Editing a minibinder against an NHLP leader peptide family protein

The target was an NHLP leader peptide family natural product from Gammaproteobacteria, possibly just one domain of it.

Target sequence: MPLHENWQKMSSELHRVIAQAWLEPDFAEKLKKDPKTTITEFTNGDVFFAEGERVEVDATTFSWRIVQAQDNPLEAVTVIPVPPKPADVTTEELKQWAEEDNGEFSRRFKASCC

Starting minibinder: SKELSMEEILRRSAVPLVRFYSFMGLSEEESKEAAFDYLVKVLKESMSEEEAKELAKKVVEEAVEEYKKFLEENQ

Folding the sequences together gives this model.
């Protein structure tokens, strides 16, 4: 049994964050500079981070991952993917993807991880 | 002092690992195993495999309990 009863919600929250970053340049800037606060506020606390947890944004990947910190291999860094916006996505598609309806973002995201 | 012990640093890493896997839909046991595997790989660089496994198990169990407590208080 998963530890969190809303365990599927994390993927939906990530899609919402990414879609919002593609829709709003100011949000994308905030996300790059302070991902922990930006994500926590946008998700209304549904996504939270441990005190002192290191979080970074990466435009070159399509998957959430945990990596070792360069300056301390004992520390983990949570890497949030914010890939470039697909050329043919519309505002309406972005809103749909943000609502976790198994839209094209999810299909496209899986196909790009390899 | 303000410097964190190795165990404190590891616990700060274990909580986000367990949360991450739990949010990806893994069971409690699957999430613990994944976090354990990560920590063992990291710790093997500085101690024996047996020592790494013992410490990683302790830290992961503590992180799971901390996360469960958080969930109960905020749900």
């Amino acid at each position: 049994m998963p530890l969190h009863e809303n365990w599927q919600k994390m993927s939906s929250e990530l899609h919402r964050v990414i879609a919002q970053a593609w829709l709003e340049p100011d949000f994308a800037e905030k996300l790059k500079k302070d991902p922990k606060t930006t994500i926590t506020e946008f998700t209304n606390g549904d996504v939270f981070f441990a005190e002192g947890e290191r979080v970074e944004v990466d435009a070159t990947t399509f998957s959430w991952r945990i990596v070792q910190a360069q300056d301390n291999p004992l520390e983990a860094v949570t890497v949030i993917p914010v890939p470039p916006k697909p050329a043919d996505v519309t505002t309406e598609e972005l809103k749909q993807w943000a609502e976790e309806d198994n839209g094209e973002f999810s299909r496209r995201f899986k196909a790009s991880c390899c | 002092s303000k410097e964190l012990s190795m165990e404190e640093i590891l616990r700060r890493s274990a909580v986000p690992l367990v949360r991450f896997y739990s949010f990806m839909g893994l069971s409690e046991e699957e999430s613990k195993e994944a976090a354990f595997d990560y920590l063992v790989k990291v710790l093997k660089e500085s101690m024996s495999e047996e020592e790494a496994k013992e410490l990683a198990k302790k830290v992961v169990e503590e992180a799971v309990e901390e996360y469960k407590k958080f969930l109960e208080e905020n749900q």

The structures and binding effects described here may be plausible, but all were predicted and none measured.

The first mutant, F20I, was expected to make little difference to binding. Phe20, in the binder's first helix, lay against the target's strand residue Ile66 and nearby Trp64. Isoleucine kept both contacts and added the target's Arg65, so this patch seemed to accept a branched hydrophobic side chain as readily as an aromatic one. The starting sequence remained the working design.

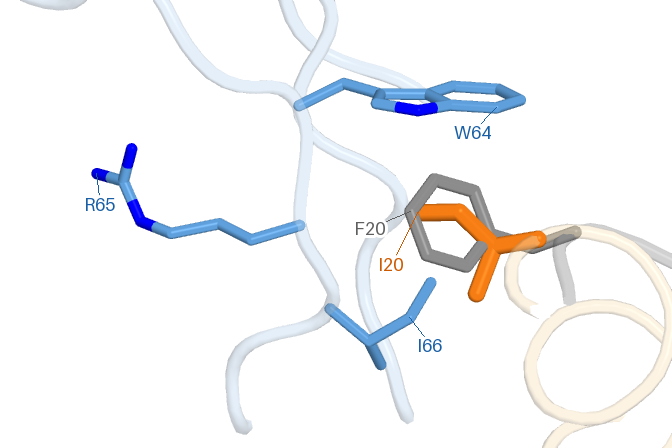
F20I beside the target's Trp64, Arg65 and Ile66, with the old side chain in gray, the new one in orange and target residues in blue. Throughout, dashed lines are the polar contacts of just the one model drawn; the description keeps to bonds found in a majority of the models.

V42W, in the second helix, also left predicted binding about where it was. The binder's Val42 touched the target's Gln68 and Leu74, and the much larger tryptophan extended to Glu75 and Ala76 as well. Covering more surface brought no evident benefit, and valine stayed.

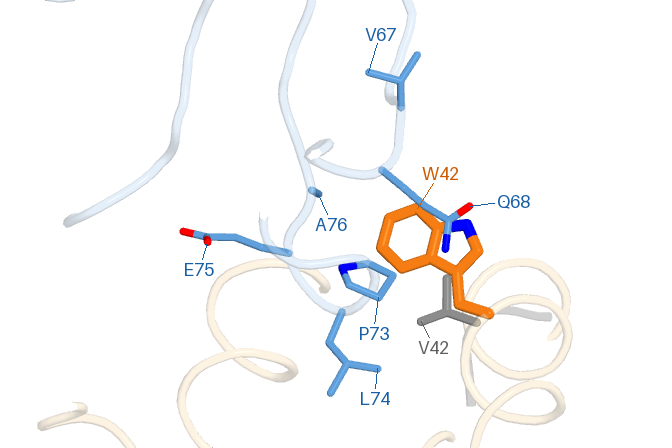
V42W with the target's Gln68, Leu74, Glu75 and Ala76.

L17M was expected neither to help nor to hurt. Leu17, in the binder's first helix, rested on the target's Ile66, whereas methionine only grazed Ile66 and Ala76. Both side chains are nonpolar and similar in size, which may explain the tolerance. The edit was not kept.

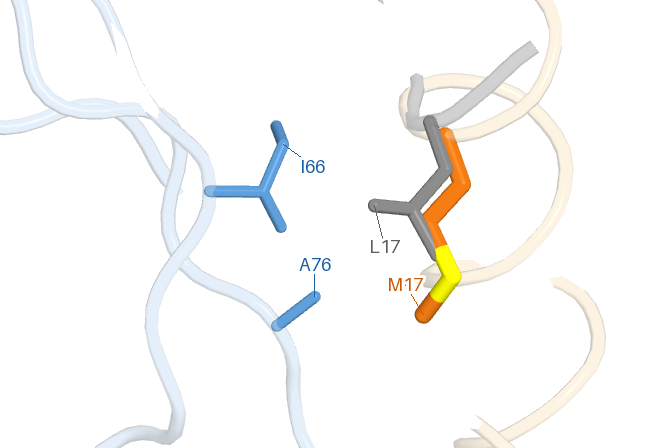
L17M near the target's Ile66 and Ala76.

The next mutant combined R12K and R19S in the first helix, and the pair was expected to hurt. The binder's Arg12 had leaned on the target's Gly52, while Arg19 made a salt bridge with the target's Glu53 and a hydrogen bond to the backbone of its Phe48. The mutant could not be placed reliably on the target, so there were no new contacts to read. Serine has neither arginine's charge nor its reach, making it a reasonable suspect, but the two edits could not be judged separately. Both were dropped.

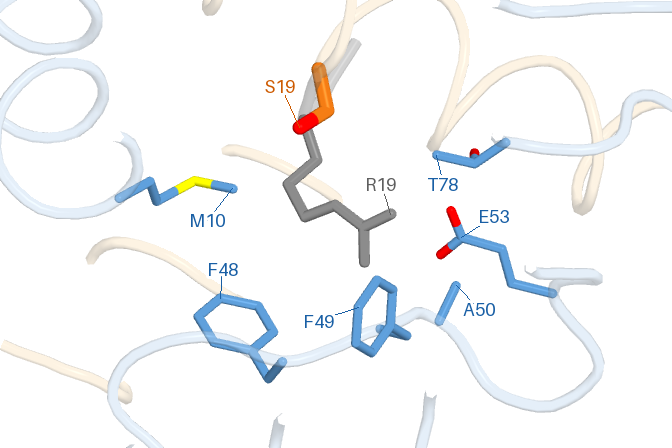
R19S with the target's Phe48, Phe49, Ala50 and Glu53.

S13K was likewise expected to hurt. The binder's Ser13 sat against the target's Ala76 and hydrogen-bonded to the backbone of Leu74 and Ala76. With lysine there, no trustworthy arrangement of the complex emerged. A short hydroxyl side chain can reach backbone atoms across a narrow gap, where a long, charged one probably cannot fit. Serine was retained.

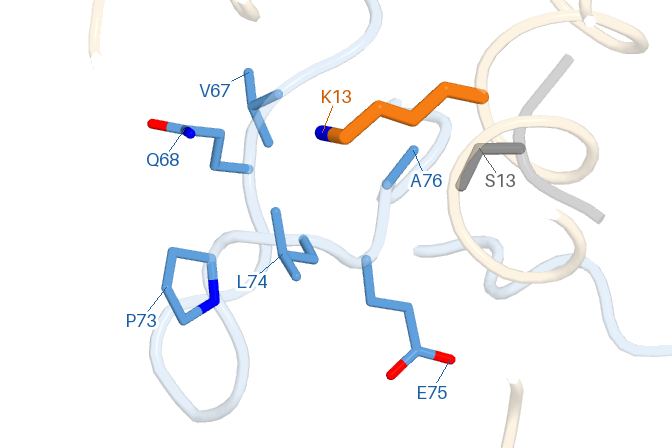
S13K near the target's Leu74, Glu75 and Ala76.

P16T was expected to help, and it became the working design. Pro16, within the binder's first helix, had touched the target's Glu53, while threonine settled against Ala76. Around it, the binder's Leu17 gained Ala76, Val18 gained the target's Leu3 and Arg19 packed against Glu53, although Val15 lost the target's Ala50. Proline lacks the backbone NH that a helix uses for hydrogen bonding, so replacing it may have let this helix sit better.

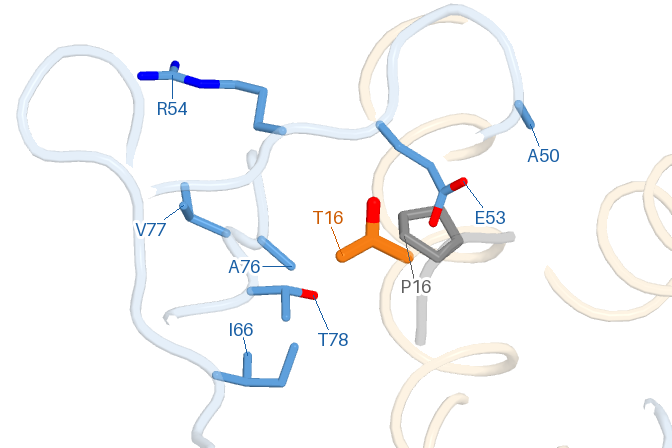
P16T among the target's Glu53, Arg54, Ala76 and Val77.

Made together, F23M and L26M were expected to help further. Phe23, late in the binder's first helix, had contacted Met10, Ser11 and Leu14 on a target helix, along with Trp64. Methionine kept only Met10 and Leu14. Position 26, in the binder's following loop, merely brushed the target's Pro2 and Leu3 before and after. A flexible side chain may suit the nonpolar helix face, but the contacts did not explain the gain, and neither edit could claim it alone. Both entered the working design.

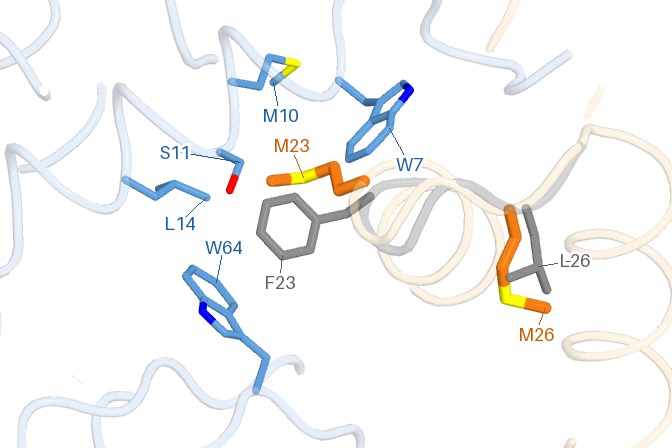
F23M and L26M, with the target's Trp7, Met10, Ser11, Leu14 and Trp64.

With Y38W, the expected effect was to help binding. Tyr38, in the binder's second helix, had packed against the target's Ile66. Tryptophan held that contact and spread onto Gln68 and Ala76, its broad ring apparently a good match for the side chains of these strands. Elsewhere, the binder's Met24 picked up the target's Cys114, and the binder's Ser27 lost the target's Met1. Trp38 was carried forward.

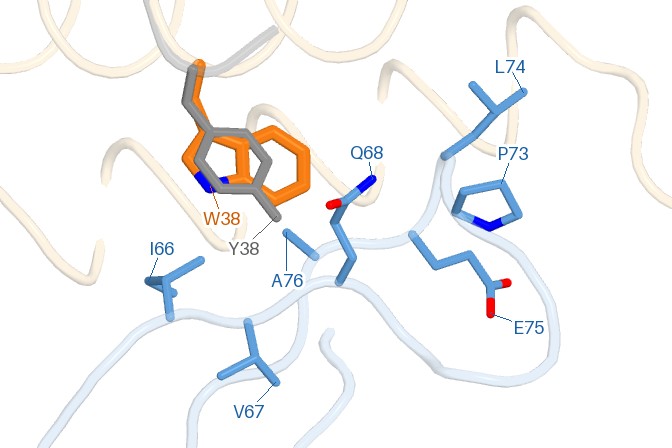
Y38W against the target's Ile66, Gln68 and Ala76.

S46K was expected to leave binding essentially unchanged. Ser46, farther along the binder's second helix, had no consistent partner, while lysine reached the target's Leu74. Leucine offers lysine no opposite charge, and a flexible side chain at the rim probably adds little just by touching. The working design kept serine.

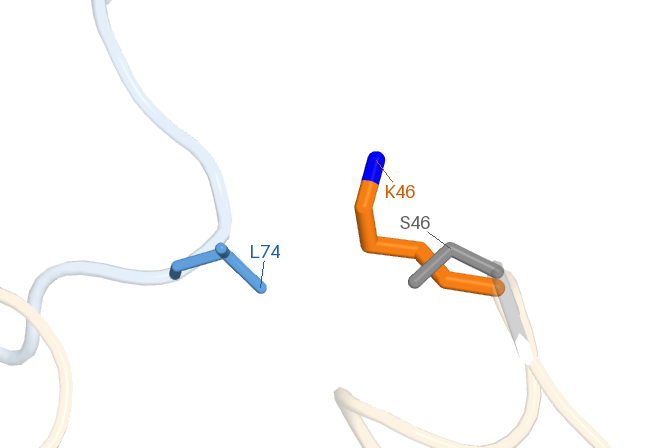
S46K near the target's Leu74.

L10P, back in the first helix, was expected to hurt. The binder's Leu10 had packed against the target's Leu74, but proline found no lasting contact, and the binder's Met6 lost Leu74 too. The edit removed a hydrophobic pairing and probably distorted the helix as well. It was discarded.

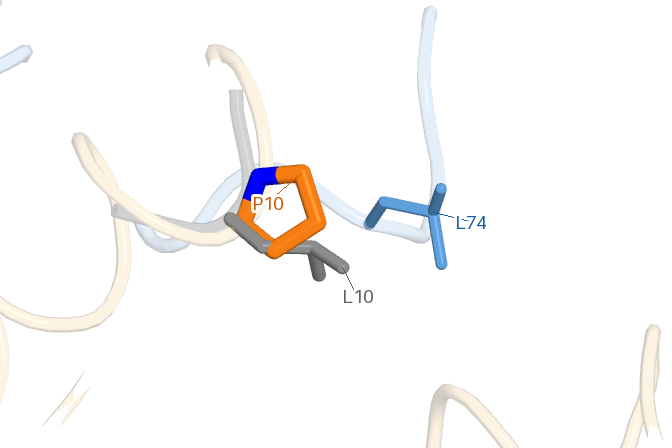
L10P beside the target's Leu74.

For the neighboring I9P, too, the expected effect was to hurt. The binder's Ile9 had covered the target's Leu74 and Glu75, and proline kept only Glu75. The binder's Arg12 gained a salt bridge with Glu75, but its Leu17 lost Ala76 and its Phe70 lost the target's Phe49 and Ala50. Again, poorer cover of Leu74 and a disturbed helix were the likely costs, and isoleucine stayed.

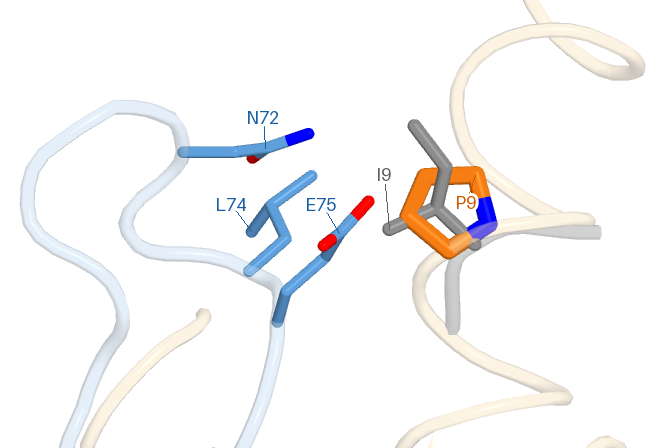
I9P with the target's Asn72, Leu74 and Glu75.

S22D was expected to have no real effect. Ser22, in the binder's first helix, lightly touched the target's Pro2, Leu3, His4 and Trp7. Aspartate packed against Pro2 and Leu3 and hydrogen-bonded to the backbone of Leu3 and His4, as a carboxylate can with exposed NH groups. Among other shifts, however, the binder's Glu28 lost its backbone hydrogen bond with the target's Met1. Gains and losses may have canceled, and the edit was left out.

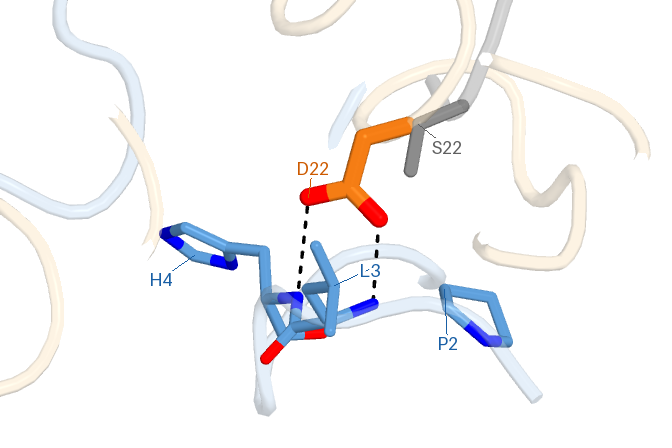
S22D beside the target's Pro2, Leu3 and His4.

R19Y was expected to hurt binding. In the working design, Arg19 lay against the target's Met10, Phe49 and Glu53 and formed a salt bridge with Glu53. Tyrosine still touched Met10 and Glu53 and hydrogen-bonded to the Phe48 backbone, but gave up Phe49 and the salt bridge. Together with the earlier mutant containing R19S, this suggested that the positive charge mattered. Arginine remained.

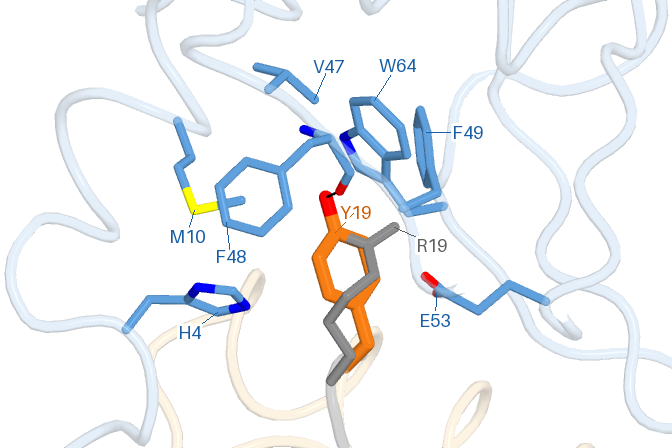
R19Y with the target's Met10, Phe48, Phe49 and Glu53.

L17R was expected to hurt a great deal. The binder's Leu17 by now packed against the target's Ile66 and Ala76. Arginine retained only Ile66, and the binder's Trp38 lost its hold on Ile66, Gln68 and Ala76. Since methionine had been tolerated earlier, the likely problem was a bulky charge in a nonpolar patch, crowding out the tryptophan. The edit was rejected.

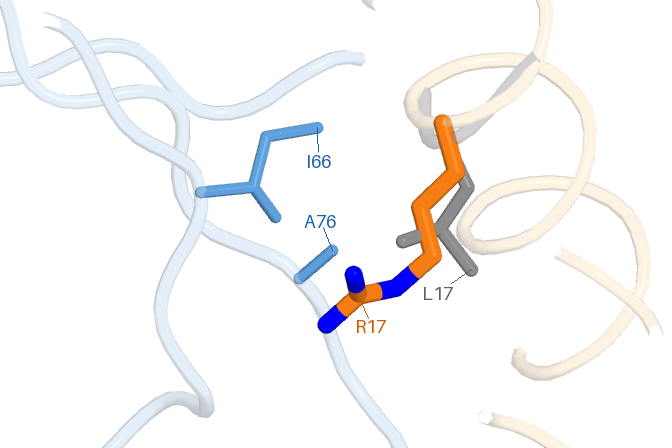
L17R against the target's Ile66 and Ala76.

W38K was also expected to hurt badly. Where the binder's Trp38 had spanned the target's Ile66, Gln68 and Ala76, lysine scarcely reached Ile66. The binder's Leu17 lost Ala76, and its Phe70 lost the target's Phe49 and Ala50. The order of tryptophan, then tyrosine, then lysine suggested that this surface favored a broad aromatic face. The working design kept Trp38.

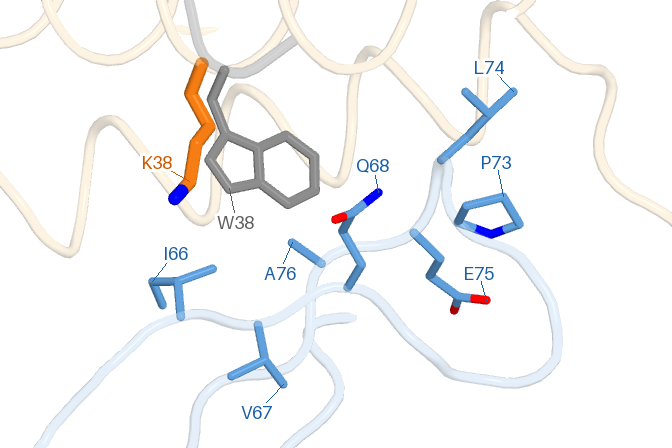
W38K near the target's Ile66, Gln68 and Ala76.

V15I, in the first helix, was expected to help. Both valine and isoleucine packed against the target's Glu53, and the binder's Met23 regained contact with the target's Leu14. The extra carbon may have improved the fit, and isoleucine suits a helix somewhat better than valine, but the contacts gave no clear explanation. The edit joined the working design.

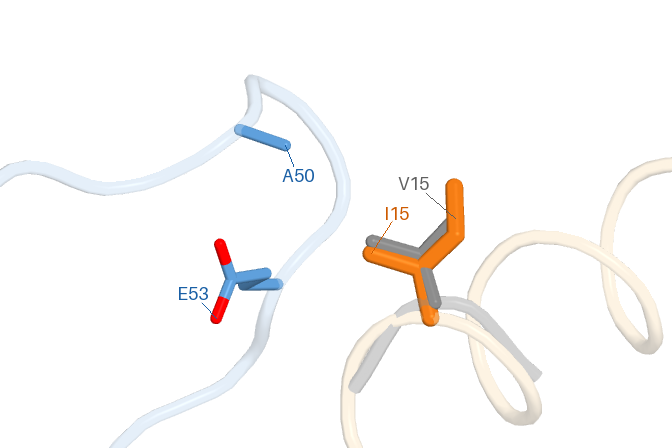
V15I beside the target's Ala50 and Glu53.

That mutant was the best overall. It carried V15I, P16T, F23M, L26M and Y38W, and was predicted to bind far better than the starting design, with a confidently modelled interface.

Final minibinder: SKELSMEEILRRSAITLVRFYSMMGMSEEESKEAAFDWLVKVLKESMSEEEAKELAKKVVEEAVEEYKKFLEENQ

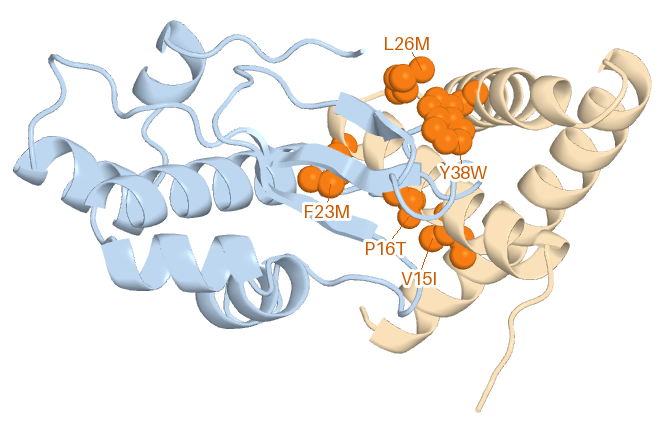
The whole final complex, with the target in pale blue, the binder in pale orange and side chains that differ from the start as orange spheres.

The predictions favored a binder that covered the target's Ile66 and Ala76 with a nonpolar side chain at position 17 and tryptophan at 38. Next to these, position 20 accepted phenylalanine or isoleucine against the target's Trp64 and Ile66, while the binder's Ile9 and Leu10 covered the target's Leu74. Isoleucine was preferred at 15, and methionines at 23 and 26 were favored as a pair. In the final model, the binder's third helix also laid Phe70 and Leu71 against the target's Phe48, though no edit tested them.

The favored polar residues on the binder were a small Ser13 reaching the backbone of the target's Leu74 and Ala76, Arg19 pairing with the target's Glu53, and Thr16, which in the final model hydrogen-bonded to the backbone of the target's Arg54. The predictions argued against proline at 9, 10 or 16, against losing the charge at 19, and against long, positively charged side chains at 13 and especially at 17 and 38. Extra contacts from positions 22, 42 and 46 brought no predicted gain.